# Mutations in a minibinder against an MmcQ/YjbR family protein

The target is an MmcQ/YjbR family DNA-binding protein from Actinomycetes.

Target sequence: MNDEDRPAVRDEGIPTSGYEEMTTSGDENTPVMSDELLWNTVKETAEQLPAAELYPFSFEWDAARVKGKWFMISTVRDQRIVNLKADPQDVLSLSADFPSISPGYHMNKKHWITIAPGEAVTVGLVRELVKQSYALVVETLPKREQPVDPHSYLQ

Starting minibinder: MSLAELKTQVHTDLLQLIDDVQNASDSPAAQQHADALEELHAKLFQPEMLRKLYKIVGGMTPEQLKAYFRSLKTAEDVRELIKEIEAA

The two are predicted to dock like this:
């Protein structure tokens, strides 16, 4: 229950449709990830990760790093986009499966993805992708310098 | 190359170089090197600084420019370039 899902009402007379037709359900009503929701989800997720530092690093770019290594960089073009690290196989599969995900903008396209606002990219997916990027970077650190066990974030 | 092409090339080349420097070593010197490259990247959003860089590197090919930035091996090399740009 939240304000975004409250129908504006209804009351008398003509029924407001509470019926989603089962024959067409499921695809025309998929929420669209907005610019603001994407960025807030990424920021909130990154800020909670142990030893992560979120910071603006130049005029139009924001970054998150752990132990001096980037796991997120982001800029605004027409709208917010977010670059995250991913295994090369995941770069390929995510780019194929999600129109709003592509190989990294200005980054190594084998190891980075770009997430833009759009359909099918959910808050849950974004949270997981941020955590997976962080874990990939933590895994490269010497074990005694790892702030967490990275396998707790990797599936 | 043109000034507009320089702007795009510089930002891509520096972002990729920063990432590479960060991942190549965990040492304090590598972190200082990457931090200086972040500073250079930020300064080159100023149109005056980009035009001054163009006076230094505008005759280079994209491949030469990429190699030029990668020849900056330390934070001091990067800061020396920043001073050279400011004086141009």
């Amino acid at each position: 229950m939240n304000d975004e899902d409250r129908p504006a009402v209804r009351d008398e007379g003509i029924p407001t449709s509470g019926y989603e037709e089962m024959t067409t359900s499921g695809d025309e009503n998929t929420p669209v990830m907005s610019d603001e929701l994407l960025w807030n989800t990424v920021k909130e997720t990154a800020e909670q990760l142990p030893a992560a530092e979120l910071y603006p690093f130049s005029f139009e770019w924001d970054a998150a790093r752990v132990k001096g290594k980037w796991f997120m960089i982001s800029t605004v073009r027409d709208q917010r986009i977010v670059n995250l690290k991913a295994d090369p196989q995941d770069v390929l599969s995510l780019s194929a499966d999600f129109p709003s995900i592509s190989p990294g903008y200005h980054m190594n396209k084998k190891h980075w993805i770009t997430i833009a606002p759009g359909e099918a990219v959910t808050v849950g997916l974004v949270r997981e992708l941020v955590k997976q990027s962080y874990a990939l970077v933590v895994e490269t650190l010497p074990k005694r310098e790892q702030p967490v066990d990275p396998h707790s974030y990797l599936q | 190359m043109s000034l507009a092409e320089l702007k795009t090339q510089v930002h891509t080349d520096l972002l990729q170089l920063i990432d590479d420097v960060q991942n190549a070593s965990d040492s304090p010197a590598a972190q200082q090197h990457a931090d200086a490259l972040e500073e250079l990247h930020a300064k080159l959003f100023q149109p005056e600084m980009l035009r001054k860089l163009y006076k230094i590197v505008g005759g280079m090919t994209p491949e030469q420019l990429k190699a030029y930035f990668r020849s900056l091996k330390t934070a001091e090399d990067v800061r020396e370039l920043i001073k050279e740009i400011e004086a141009a």

All structures and binding effects described here are computed, not measured.

## Round 1: F45N

Binder Phe45, in helix 2, rests against target Ser58, Phe59, Glu60 and Trp61. With F45N, the binder is predicted to hold the target about as firmly, and the starting design remains the current lead. Asn45 trades that packing for a hydrogen bond to Ser58, suggesting that the ring is dispensable.

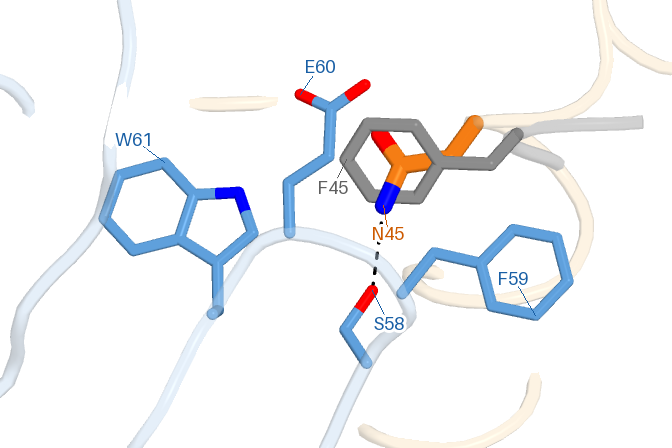
F45N beside target Ser58, Phe59, Glu60 and Trp61, with the old side chain gray, the new one orange and target residues blue. Each close-up shows one of several predicted models, with close polar atoms joined by dashes; the description keeps to bonds found in a majority of the models.

## Round 2: A42I

Binder Ala42, also in helix 2, lies against target Ser58. The A42I variant shows reduced predicted binding and is dropped. Isoleucine reaches target Phe57 as well, but its branched bulk may crowd a closely fitting spot.

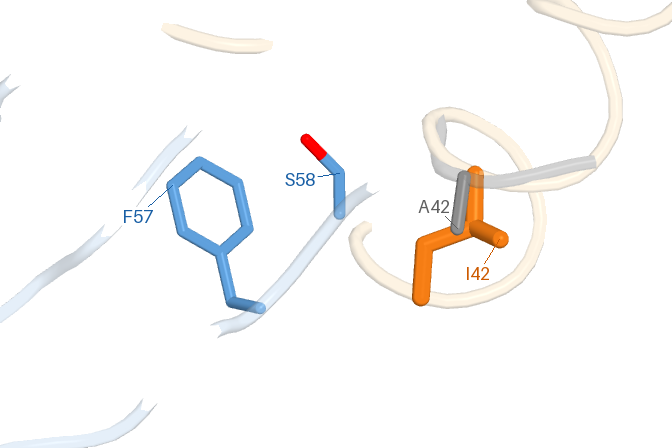
A42I beside target Phe57 and Ser58.

## Round 3: H11N

Binder His11, in helix 1, has no lasting target contact. Carrying H11N, the binder is predicted to bind better and becomes the current lead. Asn11 hydrogen-bonds to target Trp61 and nestles against it and His106, while binder Leu15 and Gln16 gain contacts with target Met107. The compact amide probably fits better than the ring.

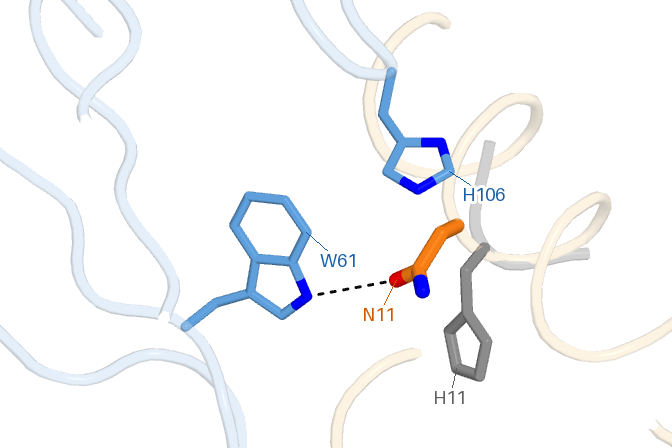
H11N beside target Trp61 and His106.

## Round 4: T8S, Y54R and D77E

Binder Thr8, in helix 1, grazes target His106, while binder Tyr54 (helix 3) and Asp77 (helix 5) make no persistent target contact. With T8S, Y54R and D77E together, binding is expected to increase, and all three are carried forward. Their contacts are essentially unchanged and do not explain the gain, which cannot be assigned to any one mutation.

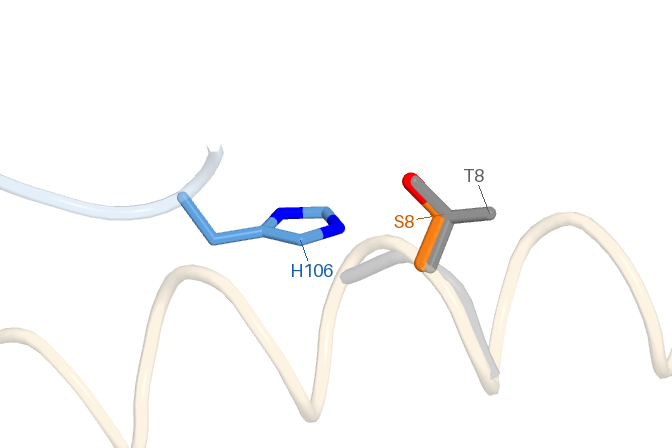
T8S beside target His106.

## Round 5: L15H, Q16R and N23T

In helix 1, binder Leu15 sits among target Phe57, Trp61, Trp70, Ile73 and Met107. Binder Gln16 hydrogen-bonds to the Met107 backbone, and binder Asn23 to target Lys85. With L15H, Q16R and N23T, the binder is predicted to hold the target far less firmly, and the set is rejected. No reliable binding arrangement emerges. Polar histidine in a hydrophobic patch is a plausible cause, though it is not tested alone.

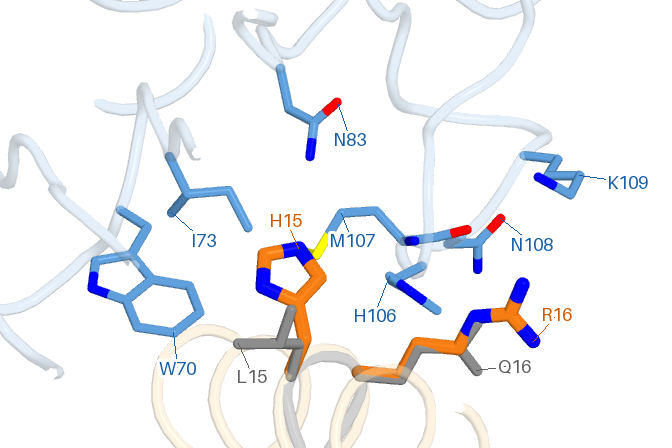
L15H and Q16R, overlaid on the earlier design's pose, near target Trp70, Ile73, His106 and Met107.

## Round 6: E38R

Binder Glu38, in helix 2, forms a salt bridge with target Arg65, hydrogen-bonds to Tyr55 and lies against Tyr55, Phe57 and Trp70. The E38R variant shows greatly reduced predicted binding and is discarded. Arg38 retains only the Phe57 contact and brings positive charge near Arg65. Repulsion may shift the binder, whose Gln22 loses contacts with target Gly68, Lys69 and the Trp70 backbone.

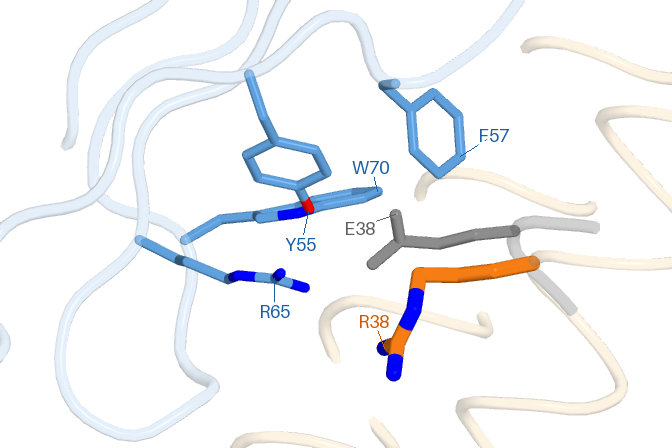
E38R beside target Tyr55, Phe57, Arg65 and Trp70.

## Round 7: N11Y

Binder Asn11 touches target His106 and hydrogen-bonds to Trp61. Carrying N11Y, the binder is predicted to bind worse than the current lead, so asparagine stays. Tyr11 only brushes His106, and a salt bridge from binder Lys7 to target Glu60 disappears. Like histidine, tyrosine seems too bulky to settle here.

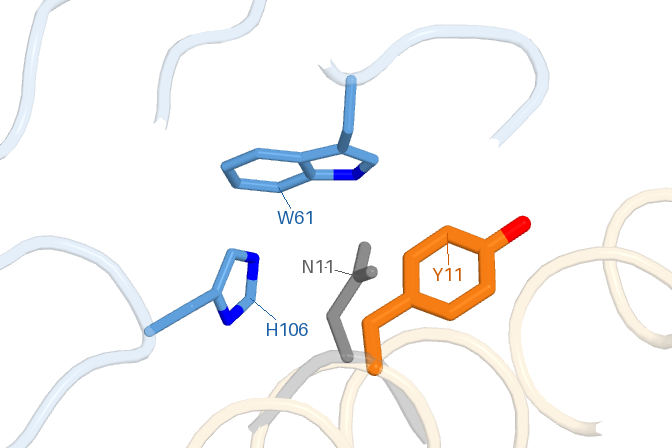
N11Y beside target Trp61 and His106.

## Round 8: D19H, D26E and E38R

Binder Asp19, in helix 1, pairs with target Lys85, touches Met107 and hydrogen-bonds to Trp112. Binder Asp26, in a loop, pairs with target Lys69, and binder Glu38 with target Arg65. Under D19H, D26E and E38R, binding is expected to fall sharply, and none is kept. The model finds no dependable placement. E38R is damaging alone and could suffice, leaving the other contributions unknown.

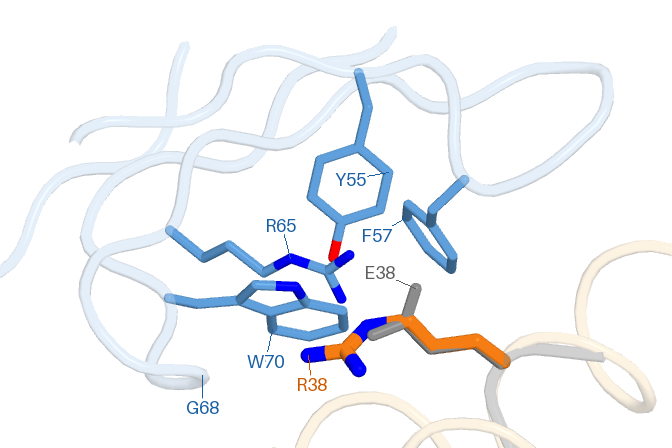
E38R, overlaid on the earlier design's pose, near target Tyr55, Phe57, Arg65 and Trp70.

## Round 9: T12S

Binder Thr12, in helix 1, hydrogen-bonds to target His106. With T12S, the binder is predicted to hold the target about as firmly, and the current lead stands. Serine preserves the bond, so threonine's methyl group appears unnecessary.

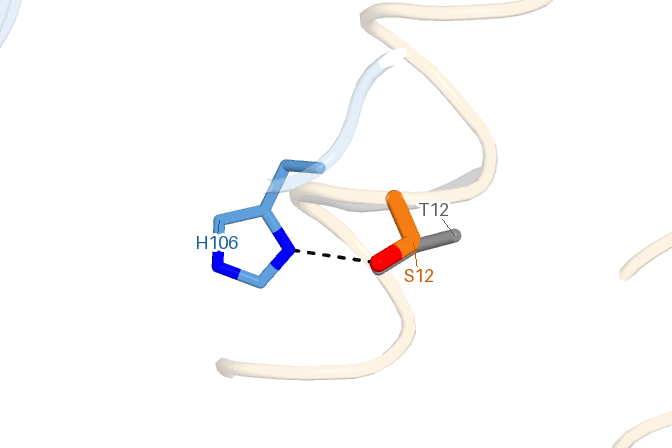
T12S beside target His106.

## Round 10: F45S

In the current lead, binder Phe45 only skims target Ser58, Phe59 and Glu60. The F45S variant shows essentially unchanged predicted binding and is not adopted. Ser45 lightly touches Phe59 and Glu60, again suggesting a peripheral position. Hydrogen bonds from binder Asn11 to target Trp61 and binder His41 to target Ser58 lapse without evident cost.

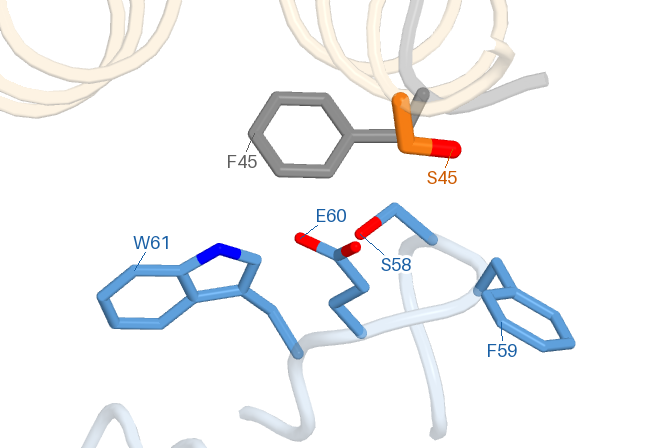
F45S beside target Ser58, Phe59, Glu60 and Trp61.

## Round 11: E38Q

Binder Glu38 engages target Arg65 by charge, alongside Tyr55, Phe57 and Trp70. Carrying E38Q, the binder is predicted to bind like the current lead, which is retained. Gln38 loses the salt bridge but keeps the Tyr55 hydrogen bond and the packing against Phe57 and Trp70. Shape and hydrogen bonding apparently suffice without negative charge.

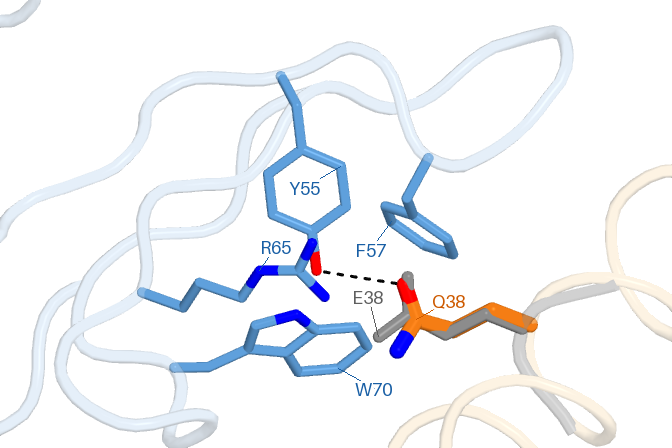
E38Q beside target Tyr55, Phe57, Arg65 and Trp70.

## Round 12: Q16R

Binder Gln16 lies along target Met107 and hydrogen-bonds to its backbone. With Q16R, binding is expected to stay level, so glutamine remains. Arginine reproduces both contacts, apparently tolerating the nearby positive charge of target Lys109. This points toward L15H or N23T as the source of the loss in round 5.

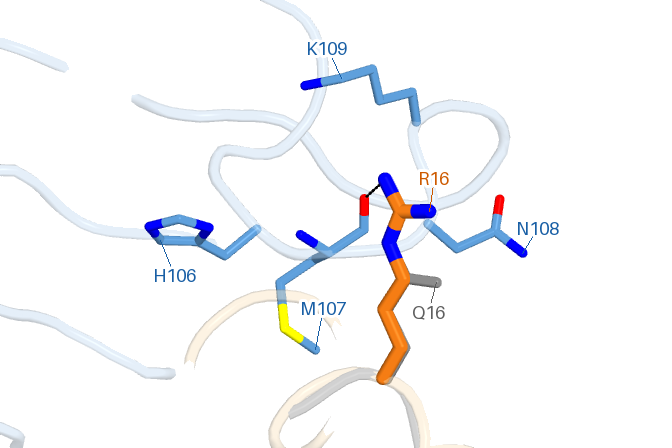
Q16R beside target His106, Met107, Asn108 and Lys109.

## Round 13: D26E

Binder Asp26 pairs with target Lys69 but sits near the similarly charged Glu145. With D26E, the binder is predicted to hold the target about as firmly, leaving the current lead in place. Glu26 keeps the salt bridge, avoids Glu145 and leans on target Lys69 and Pro142. This loop position may contribute too little for those refinements to matter.

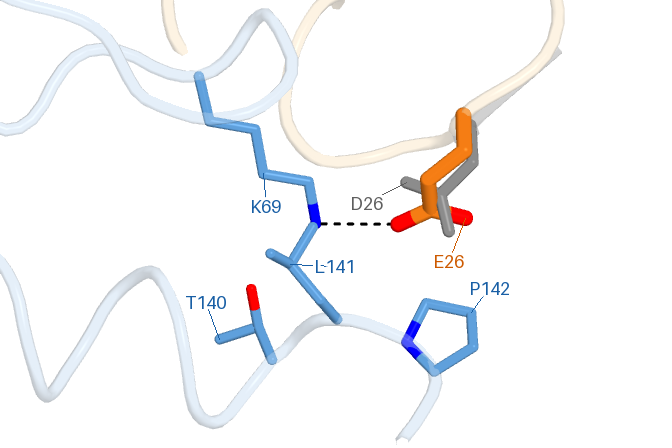
D26E beside target Lys69, Thr140, Leu141 and Pro142.

## Round 14: N11S, D19V and Q22R

Binder Asn11 hydrogen-bonds to target Trp61, and binder Asp19 engages target Lys85 and Trp112. Binder Gln22, in helix 1, lies over target Gly68, Lys69 and Trp70, bonding to the Trp70 backbone. The variant with N11S, D19V and Q22R shows greatly reduced predicted binding and is set aside. Ser11 hardly reaches Trp61, and Val19 touches Trp70 and Trp112 but forfeits aspartate's polar bonds. Arg22 bonds to the Gly68 backbone while approaching the positive target Arg65. Any of these changes could contribute.

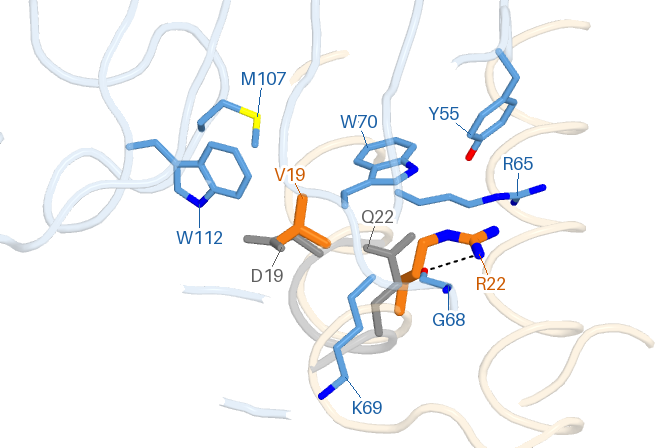
Q22R and D19V beside target Arg65, Gly68, Lys69, Trp70 and Trp112.

## Round 15: L15F

Binder Leu15 occupies the patch formed by target Phe57, Trp61, Trp70, Ile73 and Met107. Carrying L15F, the binder is predicted to bind like the current lead, and leucine is kept. Phe15 exchanges Ile73 for target His106, while binder Asn11 parts from Trp61. The patch seems to accept either hydrophobic side chain.

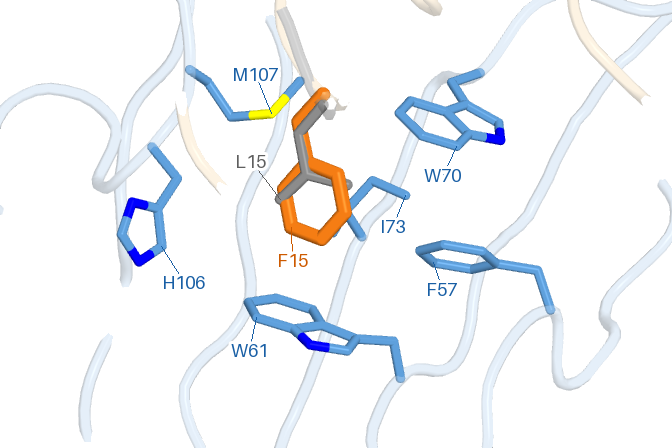
L15F among target Phe57, Trp61, Trp70, Ile73, His106 and Met107.

## Round 16: E38K

Binder Glu38 links target Tyr55 and Arg65 while resting on Phe57 and Trp70. With E38K, binding is expected to decrease greatly, and glutamate stays. Lys38 still touches Phe57 and Trp70, but loses the Tyr55 bond and sits near Arg65. Binder Asp19 also loses its pairing with target Lys85. Since glutamine is tolerated and arginine is not, positive charge is the likely problem.

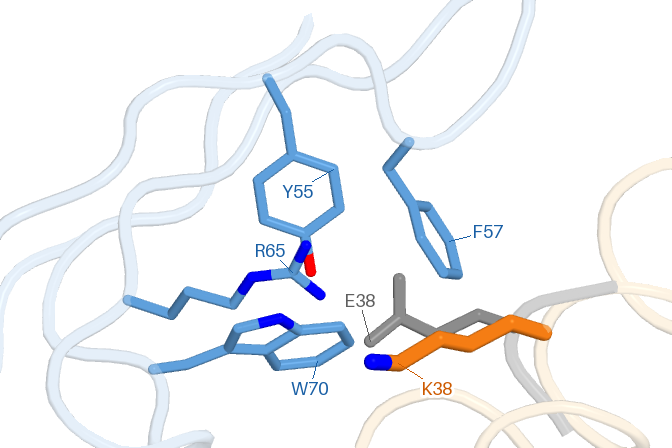
E38K beside target Tyr55, Phe57, Arg65 and Trp70.

## Round 17: N11D, L15F and D26P

Binder Asn11 contacts target Trp61 and His106, binder Leu15 fills the hydrophobic patch, and binder Asp26 pairs with target Lys69. With N11D, L15F and D26P, the binder is predicted to hold the target about as firmly, so the current lead is unchanged. Asp11 forms a salt bridge with target Arg77, though near the negative Glu60. Phe15 covers the patch, and Pro26 makes no lasting contact. The Lys69 pairing may be expendable, unless the other mutations compensate.

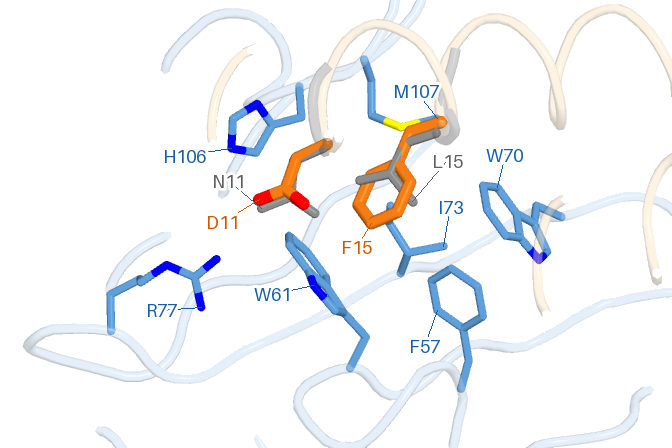
L15F and N11D beside target Phe57, Trp61, Trp70, Arg77 and His106.

## Round 18: K7G

Binder Lys7, in helix 1, forms a salt bridge with target Glu60. The K7G variant shows greatly reduced predicted binding and is rejected. No trustworthy complex is obtained. Glycine removes the charge and tends to destabilize helices. Because the starting design docks without this salt bridge, a weakened helix may be part of the cause.

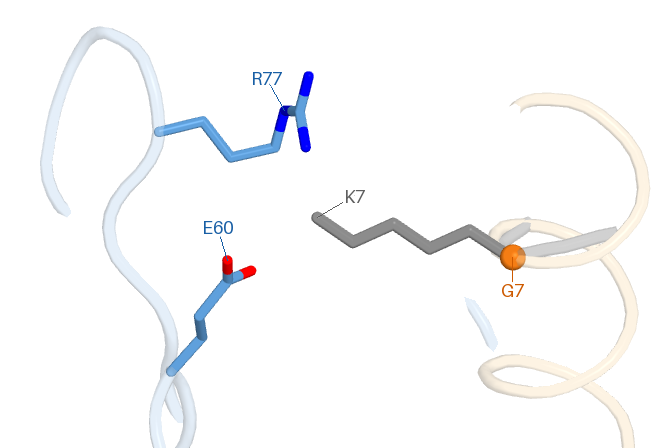
K7G, overlaid on the earlier design's pose, near target Glu60 and Arg77.

## The final design: T8S, H11N, Y54R and D77E

The round 4 design is the best overall, with a confidently modelled interface and far better predicted binding than the start.

Final sequence: MSLAELKSQVNTDLLQLIDDVQNASDSPAAQQHADALEELHAKLFQPEMLRKLRKIVGGMTPEQLKAYFRSLKTAEEVRELIKEIEAA

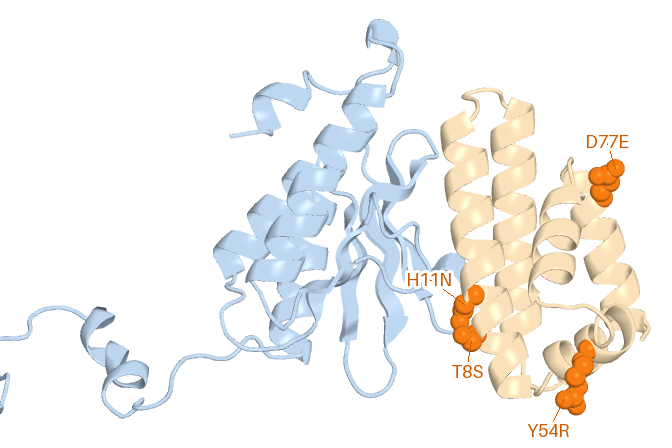
The final complex, with the target pale blue, the binder pale orange and side chains that differ from the start as orange spheres.

## What the target wants from a binder

The predictions favor a hydrophobic center on binder helix 1, with leucine or phenylalanine at position 15 against target Phe57, Trp61 and Trp70, and binder Ile18 alongside. Around it, they favor compact asparagine over a ring at binder position 11, a hydroxyl at 12, and lysine over glycine at 7. Binder Asp19, Gln22 and Asn23 supply polar contacts worth preserving, although they are changed only in combinations.

On binder helix 2, the predictions favor small alanine over isoleucine at position 42, and glutamate or glutamine at 38, where positive charge near target Arg65 should be avoided. Binder positions 16, 26 and 45 appear more permissive, and additional contacts do not by themselves improve predicted binding.